Scientist: The target is the small subunit of cyanobacterial ribulose bisphosphate carboxylase: MNGSLTIAWIREVLSQKFYIGVEQADTRRFRANSWSDCGVIRATQEEEAIAAVAQLLQRYPHQYVRLFSINPGTRQRGSGLVIQQPDVL

The starting binder is a nanobody, numbered sequentially rather than by an antibody scheme: EVQLVESGGGLVQAGGSLRLSCAASGSISSVLTSRWYRQAPGKQRELVASIILGRVKNYVDSVKGRFTISRDNAENTLYLQMNSLKPEDTAVYYCWDRYEGVGLSSYWGQGTQVTVSS

Folding the sequences together gives this model.
């Protein structure tokens, strides 16, 4: 029923007890793979994590936004998921 | 490709209510963000309401407390409940969706007319 790729990704990360890192980039930085840190979401409840992600998407409405998982034990980051890009007009 | 079709517009007296719908069809992935815009004659299109990931809602100040955006993901339909309508709400209302996945594509509807008589 819920086909949201982003929500499914968040759910998987939380099931592993990982945190969610967030980065943003304008088009130039995106092409250069040069992302700015937007902080870490440490919510453990799905709805809190979804709301936090959605608020960041609202804050950066014209930027690329990507999420990545963070294993708090090893401090390794997982692969990223780009969930927003600038409008193409 | 996705097509968005608005419905529910019409003529209503001031103080009345309307519910706009925006049905999505075609090759549909999950919606990231949905918005309602409106454009009155001679004015630029303005954002009215948005909903992100089905969770975070925002409204332009002039409609707060009167309009409610919502989405039925099972029906791929976006709604705008408009209460306490004013002549100033007269406009063509447009829906806009951005979809998740490759490309993060966005689409506009063709619009539905809302006319509020005094």
């Amino acid at each position: 029923m819920n086909g949201s790729l982003t929500i499914a990704w968040i759910r998987e990360v939380l099931s592993q007890k990982f945190y969610i890192g967030v980065e943003q980039a304008d088009t130039r930085r995106f092409r250069a793979n040069s992302w700015s840190d937007c902080g870490v979401i440490r919510a453990t409840q799905e709805e809190e994590a979804i709301a936090a992600v959605a608020q960041l998407l609202q804050r950066y409405p014209h930027q690329y936004v990507r999420l990545f998982s963070i294993n708090p034990g090893t401090r390794q980051r997982g692969s990223g998921l780009v969930i927003q890009q600038p409008d193409v007009l | 490709e996705v097509q968005l079709v608005e419905s529910g517009g019409g003529l209503v007296q001031a103080g009345g209510s309307l519910r706009l719908s925006c049905a999505a069809s075609g090759s549909i992935s999950s919606v990231l963000t949905s918005r309602w815009y409106r454009q009155a004659p001679g004015k630029q299109r303005e954002l009215v309401a948005s909903i992100i990931l089905g969770r975070v809602k925002n409204y332009v100040d002039s409609v707060k407390g009167r309009f409610t955006i919502s989405r039925d993901n099972a029906e791929n339909t976006l709604y705008l409940q408009m209460n306490s309508l004013k002549p100033e709400d007269t406009a063509v209302y447009y829906c806009w969706d951005r979809y998740e996945g490759v490309g993060l594509s966005s689409y506009w509807g063709q619009g539905t007319q809302v006319t509020v008589s005094s």

Where is the site?

Colleague: It spans the target's N-terminus and first helix, the helix carrying I50 to Q58, the loop at P61, and the strand and tail from V82 to L89. All structures and binding outcomes here are computer predictions, not measurements.

Scientist: The starting nanobody is the current lead. I claim its L32S+L104W variant binds better. Do you agree?

Colleague: No, it is predicted to be about equal, so neither mutation is kept. Serine in CDR1 gives up leucine's contact with target L57. Tryptophan in CDR3 still lies against target I83 and Q85 but loses Q84.

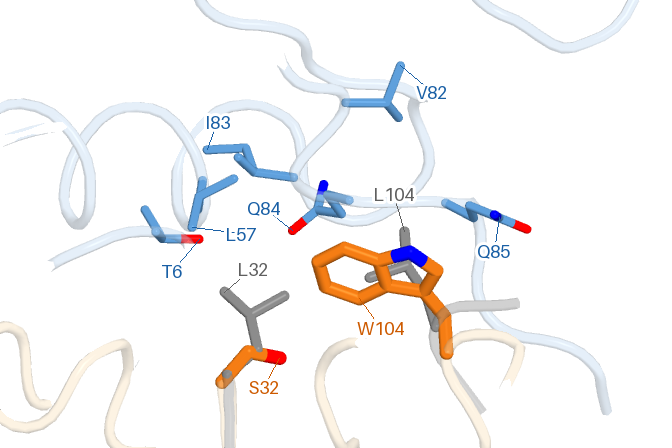
L32S and L104W near target L57 and V82 to Q85, with old side chains gray, new ones orange and target residues blue. Dashes in these pictures mark polar contacts in a single prediction; a bond that most other predictions lack is treated as absent in the text.

Scientist: L53H binds about as well as the current lead. True or false?

Colleague: False; it is predicted to bind far worse. In CDR2, L53 nestles among target T6, I50, V53, A54 and L57, while histidine yields no reliable model of the complex. That largely hydrophobic patch probably suits a polar ring poorly.

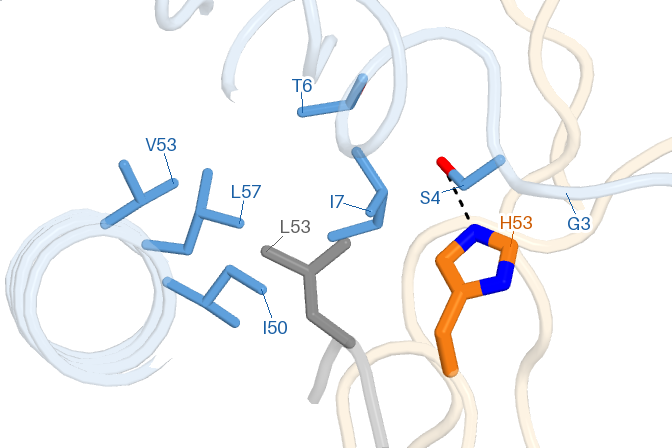
L53H with target T6, I7, I50, V53 and L57.

Scientist: Is S30V+E100Y enhancing, neutral or detrimental?

Colleague: Strongly detrimental to predicted affinity, with no trustworthy placement of the binder. In the current lead, S30 in CDR1 touches target S4, and E100 in CDR3 hydrogen-bonds to S4, T6 and the backbone of L5 and T6. A carboxylate suits the exposed amides at a helix's start, so losing it may matter, though either mutation could be responsible.

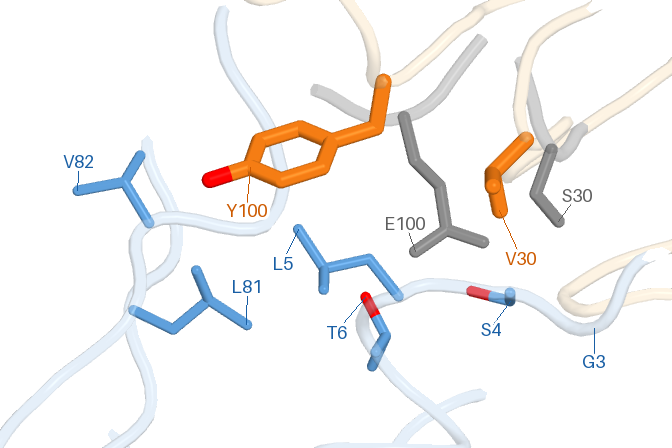
S30V and E100Y beside target G3 to T6.

Scientist: Can R98L be regarded as beneficial?

Colleague: Yes, predicted binding improves, and it becomes the current lead. This CDR3 position trades a salt bridge with target D87 for contact with Q85. Binder R35 gains a hold on target P61, and binder L32 shifts from L57 to I83, while binder S30 and G103 lose contacts. The interface may settle better without the long, charged arginine.

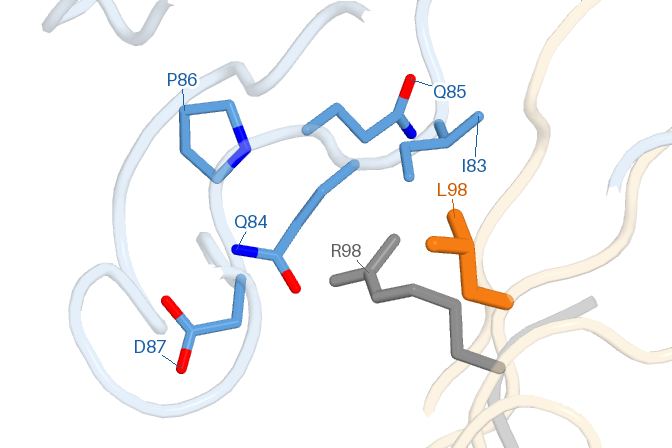
R98L beside target I83 to D87.

Scientist: Does L53F+S106Q make a better or a worse binder?

Colleague: A better one by prediction, and both mutations carry forward. Phenylalanine keeps leucine's contacts with target T6, I50 and V53 and adds I7 and A54, plausibly filling the patch more fully. In CDR3, Q106 exchanges serine's hydrogen bond to target Q85 for bonds to the backbone of P86 and V88, and rests against D87. Their separate contributions are unknown.

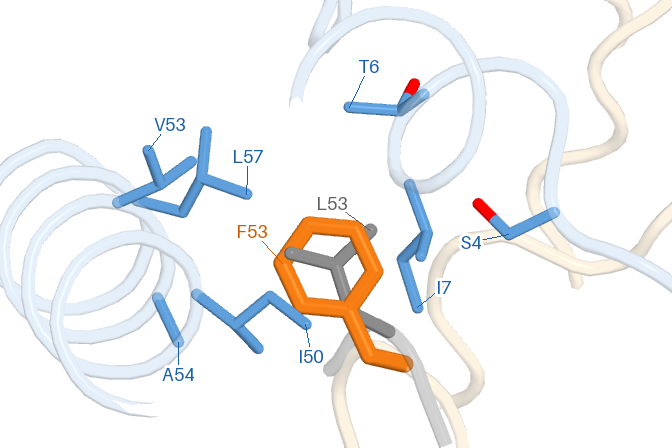
L53F among target T6, I7, I50, V53 and A54.

Scientist: Next I claim R35S+E100K beats the current lead. Agreed?

Colleague: No, it is expected to bind far worse, and no dependable complex emerges. Serine is probably too short to reproduce the hydrogen bond from R35, in CDR1, to the target's P61 backbone. Lysine reverses the charge facing the start of the target's first helix. Either could be costly.

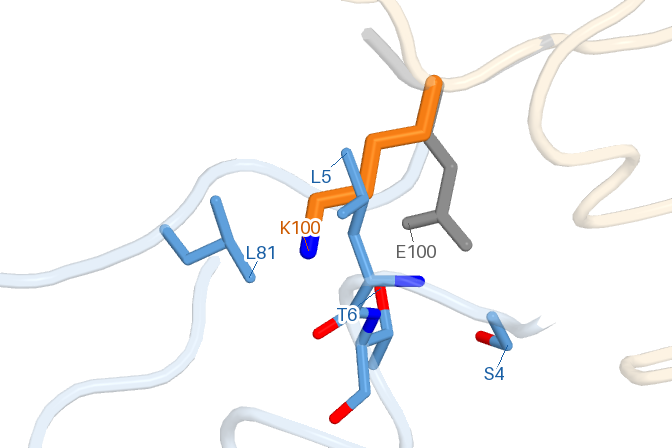
E100K, laid onto the earlier design's pose, near target S4, L5 and T6.

Scientist: F53Y+W96N is about equal to the current lead. True or false?

Colleague: False; predicted binding is far worse. Tyrosine hydrogen-bonds to target T6 and touches S4, but leaves V53 and A54. In CDR3, asparagine loses tryptophan's contact with target D87. Binder R35 also lets go of P61, and Q106 loses its bond to V88. The new hydrogen bond apparently cannot offset these losses.

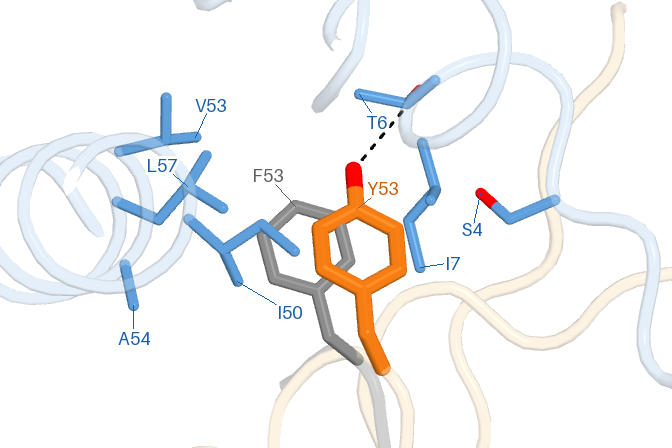
F53Y with target S4, T6, I7, I50, V53 and A54.

Scientist: How would you classify N58R+E100M?

Colleague: As strongly detrimental in the prediction, which finds no convincing binding arrangement. N58, in CDR2, lies against target Q58 in the current lead. Methionine roughly matches glutamate's length but cannot reproduce its hydrogen bonds to the target's first helix. Every variant so far lacking E100 fares badly, though each carries another mutation too.

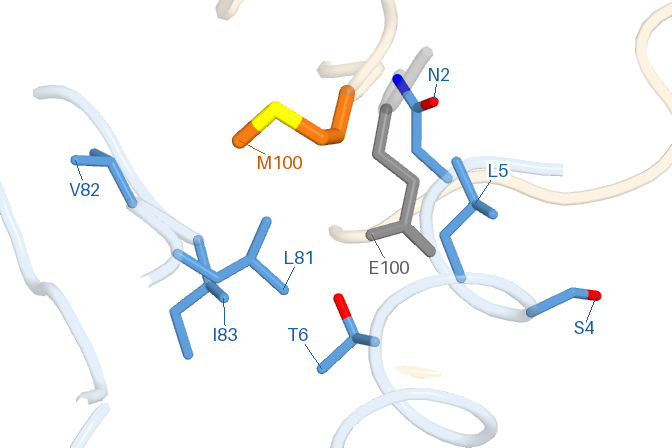
E100M near target S4, L5 and T6.

Scientist: Is N58F+Y99R beneficial?

Colleague: Yes, it is predicted to bind better and becomes the current lead. Phenylalanine extends the contact from target Q58 to A54 and Q55, its flat ring covering more of the helix. Position 99, in CDR3, makes no lasting contact either way. Binder S30 and V31 also engage the target's N-terminus, while I52 loses Q58. F58 offers the more visible explanation, but an indirect effect of R99 remains possible.

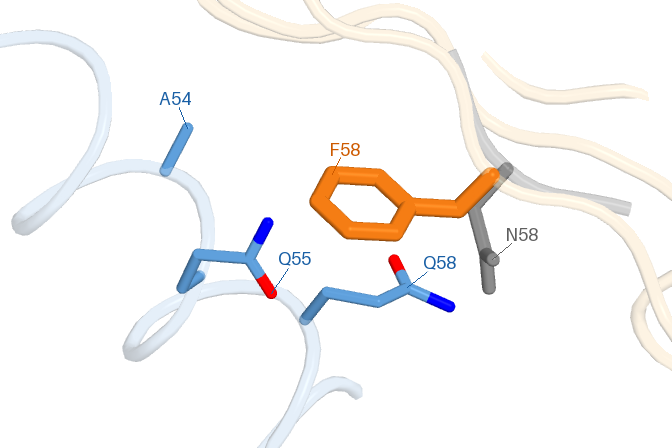
N58F against target A54, Q55 and Q58.

Scientist: Does G101I make the binder better or worse?

Colleague: Neither; modelled binding stays comparable, and the current lead stands. This CDR3 glycine only grazes target L5, and isoleucine finds no consistent partner. Small gains and losses appear elsewhere, but the added hydrophobic bulk seems to have nothing to grip.

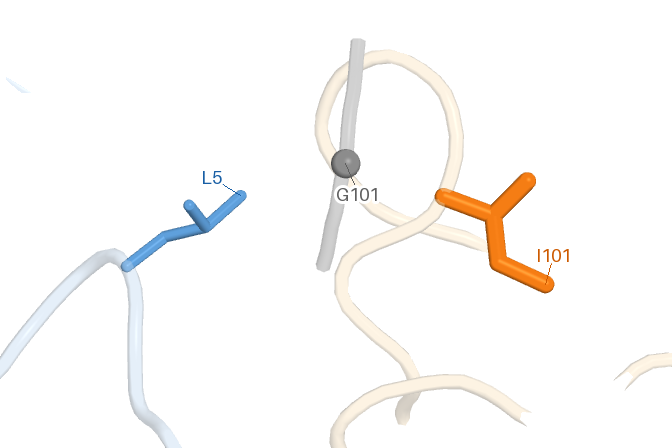
G101I near target L5.

Scientist: I claim R35K+R55K binds better. Agree or disagree?

Colleague: Disagree; it is predicted to bind far worse. R35 lies against target P61 and hydrogen-bonds to its backbone and to Q84, whereas lysine merely brushes P61. In CDR2, K55 forms a salt bridge with target E47, where arginine only skims I7 and I50. Binder S30 also loses its hold on M1 and S4. Arginine's branched head may be needed at 35, so preserving charge need not preserve function.

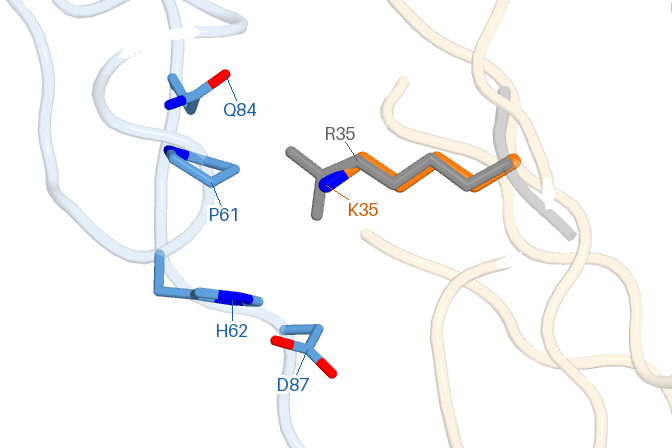
R35K with target P61, H62, Q84 and D87.

Scientist: S30I+F53G leaves binding about the same. True or false?

Colleague: False; computed binding is far worse, with no credible docked structure. S30 touches target M1 and hydrogen-bonds to G3 and S4, and isoleucine lacks its hydroxyl. Glycine removes the whole ring from the patch between the target's helices. Both losses are plausible causes.

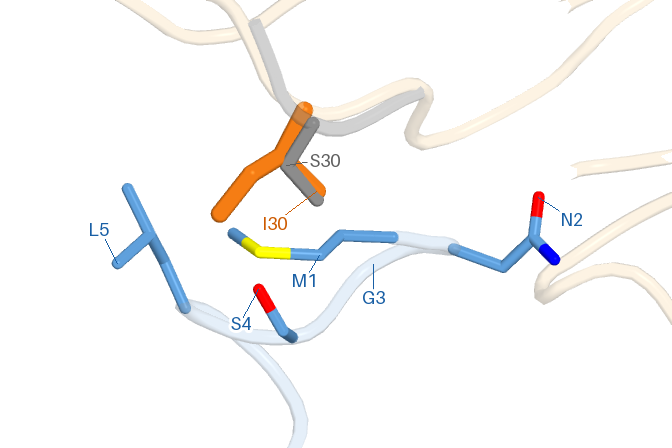
S30I, laid onto the earlier design's pose, beside target M1 to L5.

Scientist: Is V31F+F58Y enhancing, neutral or detrimental?

Colleague: Detrimental, according to the prediction. In CDR1, V31 forms backbone hydrogen bonds with target M1 and G3. These disappear with phenylalanine, as do neighbouring S30's contacts with M1 and S4. Y58 stays against target A54 and Q58 and hydrogen-bonds to the backbone of Q55. The bulky ring at 31 may unsettle CDR1, though the tyrosine could contribute.

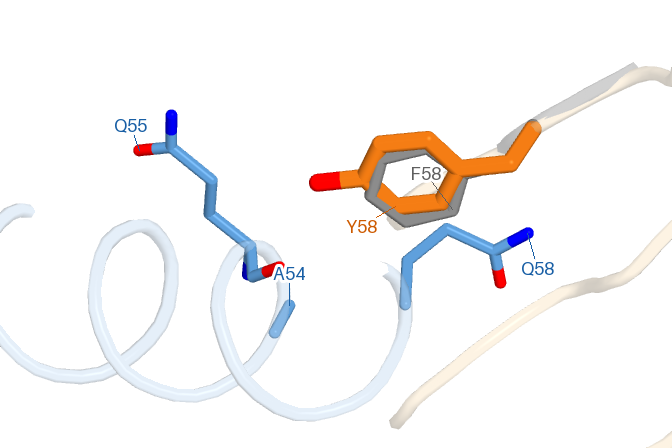
F58Y beside target A54, Q55 and Q58.

Scientist: Would G101Y+L104P benefit binding?

Colleague: No, it is predicted to be inconsequential and is not kept. Tyrosine, like glycine, hardly reaches target L5. Proline retains leucine's contacts along target V82 to Q85 and adds a backbone hydrogen bond to Q85, while binder L98 loses its contact there. Both positions appear tolerant.

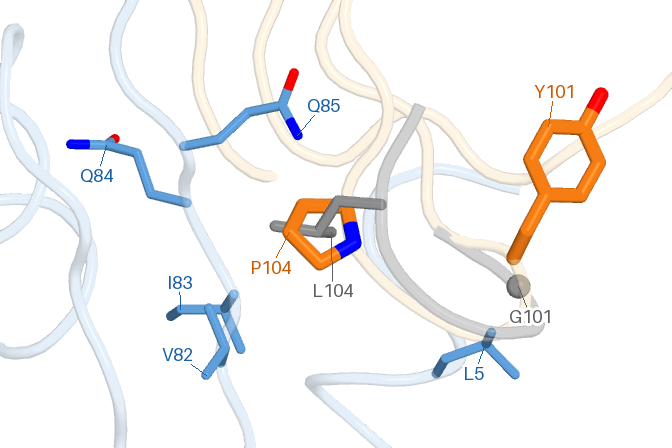
G101Y and L104P with target L5 and V82 to Q85.

Scientist: Is L32Y a better or a worse binder?

Colleague: A worse one, as modelled. Leucine touches target I83; tyrosine also reaches T6 and L57 and hydrogen-bonds to the I83 backbone. However, binder S30 and V31 lose their contacts with target M1. The larger ring may gain its local contacts by displacing CDR1 from the target's N-terminus.

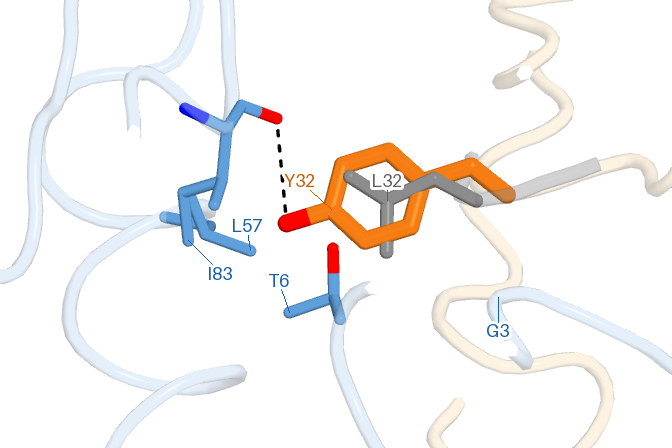
L32Y with target G3, T6, L57 and I83.

Scientist: I claim V31I improves on the current lead. Do you agree?

Colleague: No, predicted binding is about equal, so valine stays. Isoleucine preserves the backbone hydrogen bonds to target M1 and G3, although binder R71 loses its bond to N2. A similar branched side chain probably leaves the loop's shape intact.

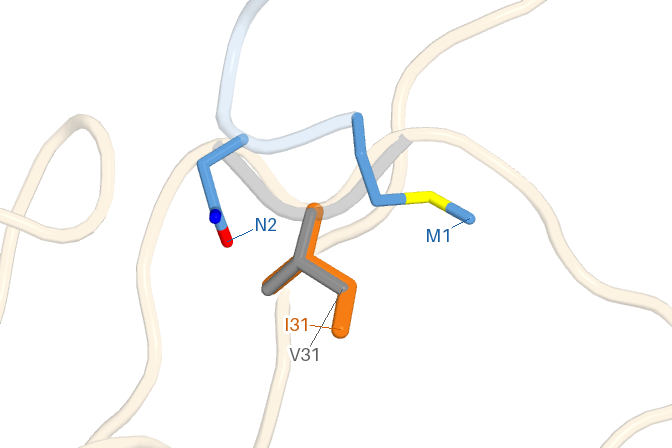
V31I beside target M1 and N2.

Scientist: Which design is best overall?

Colleague: The one carrying L53F+N58F+R98L+Y99R+S106Q, predicted to bind far better than the start, with a confidently modelled interface: EVQLVESGGGLVQAGGSLRLSCAASGSISSVLTSRWYRQAPGKQRELVASIIFGRVKFYVDSVKGRFTISRDNAENTLYLQMNSLKPEDTAVYYCWDLREGVGLSQYWGQGTQVTVSS

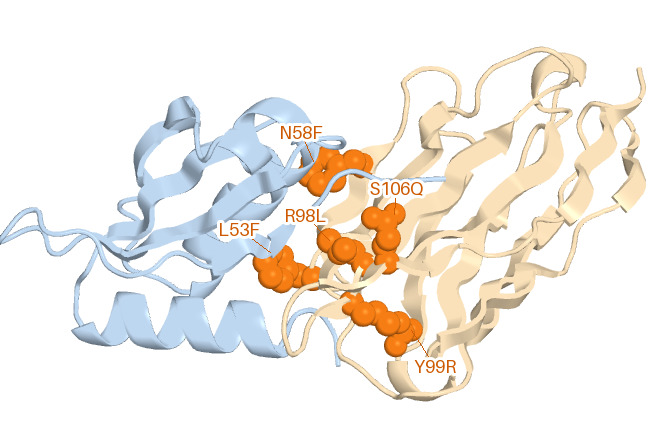
The final complex, target pale blue and binder pale orange, with side chains that differ from the start as orange spheres.

Scientist: What does this target want from a binder?

Colleague: The predictions favor hydrophobic cover on its helices, with F53 in the patch around target I7, I50 and V53, and F58 over A54, Q55 and Q58. At the target's N-terminus, they favor hydrogen bonding from binder E100 and S30, and a compact branched residue at 31 whose backbone meets M1 and G3. Binder R35 links target P61 and Q84. Along the strand and tail, they favor leucine over arginine at 98, with W96 against target D87 and Q106 reaching the backbone. Much of this rests on paired mutations, so individual roles remain inferences.

Binder positions 101 and 104 tolerate the changes tried without predicted gain. The predictions argue against histidine at 53 and tyrosine at 32 and, less directly, against replacing E100, R35 or S30, using tyrosine or glycine at 53, or placing a large ring at 31. They disfavor gaining a local contact at the cost of the binder's hold on the target's N-terminus.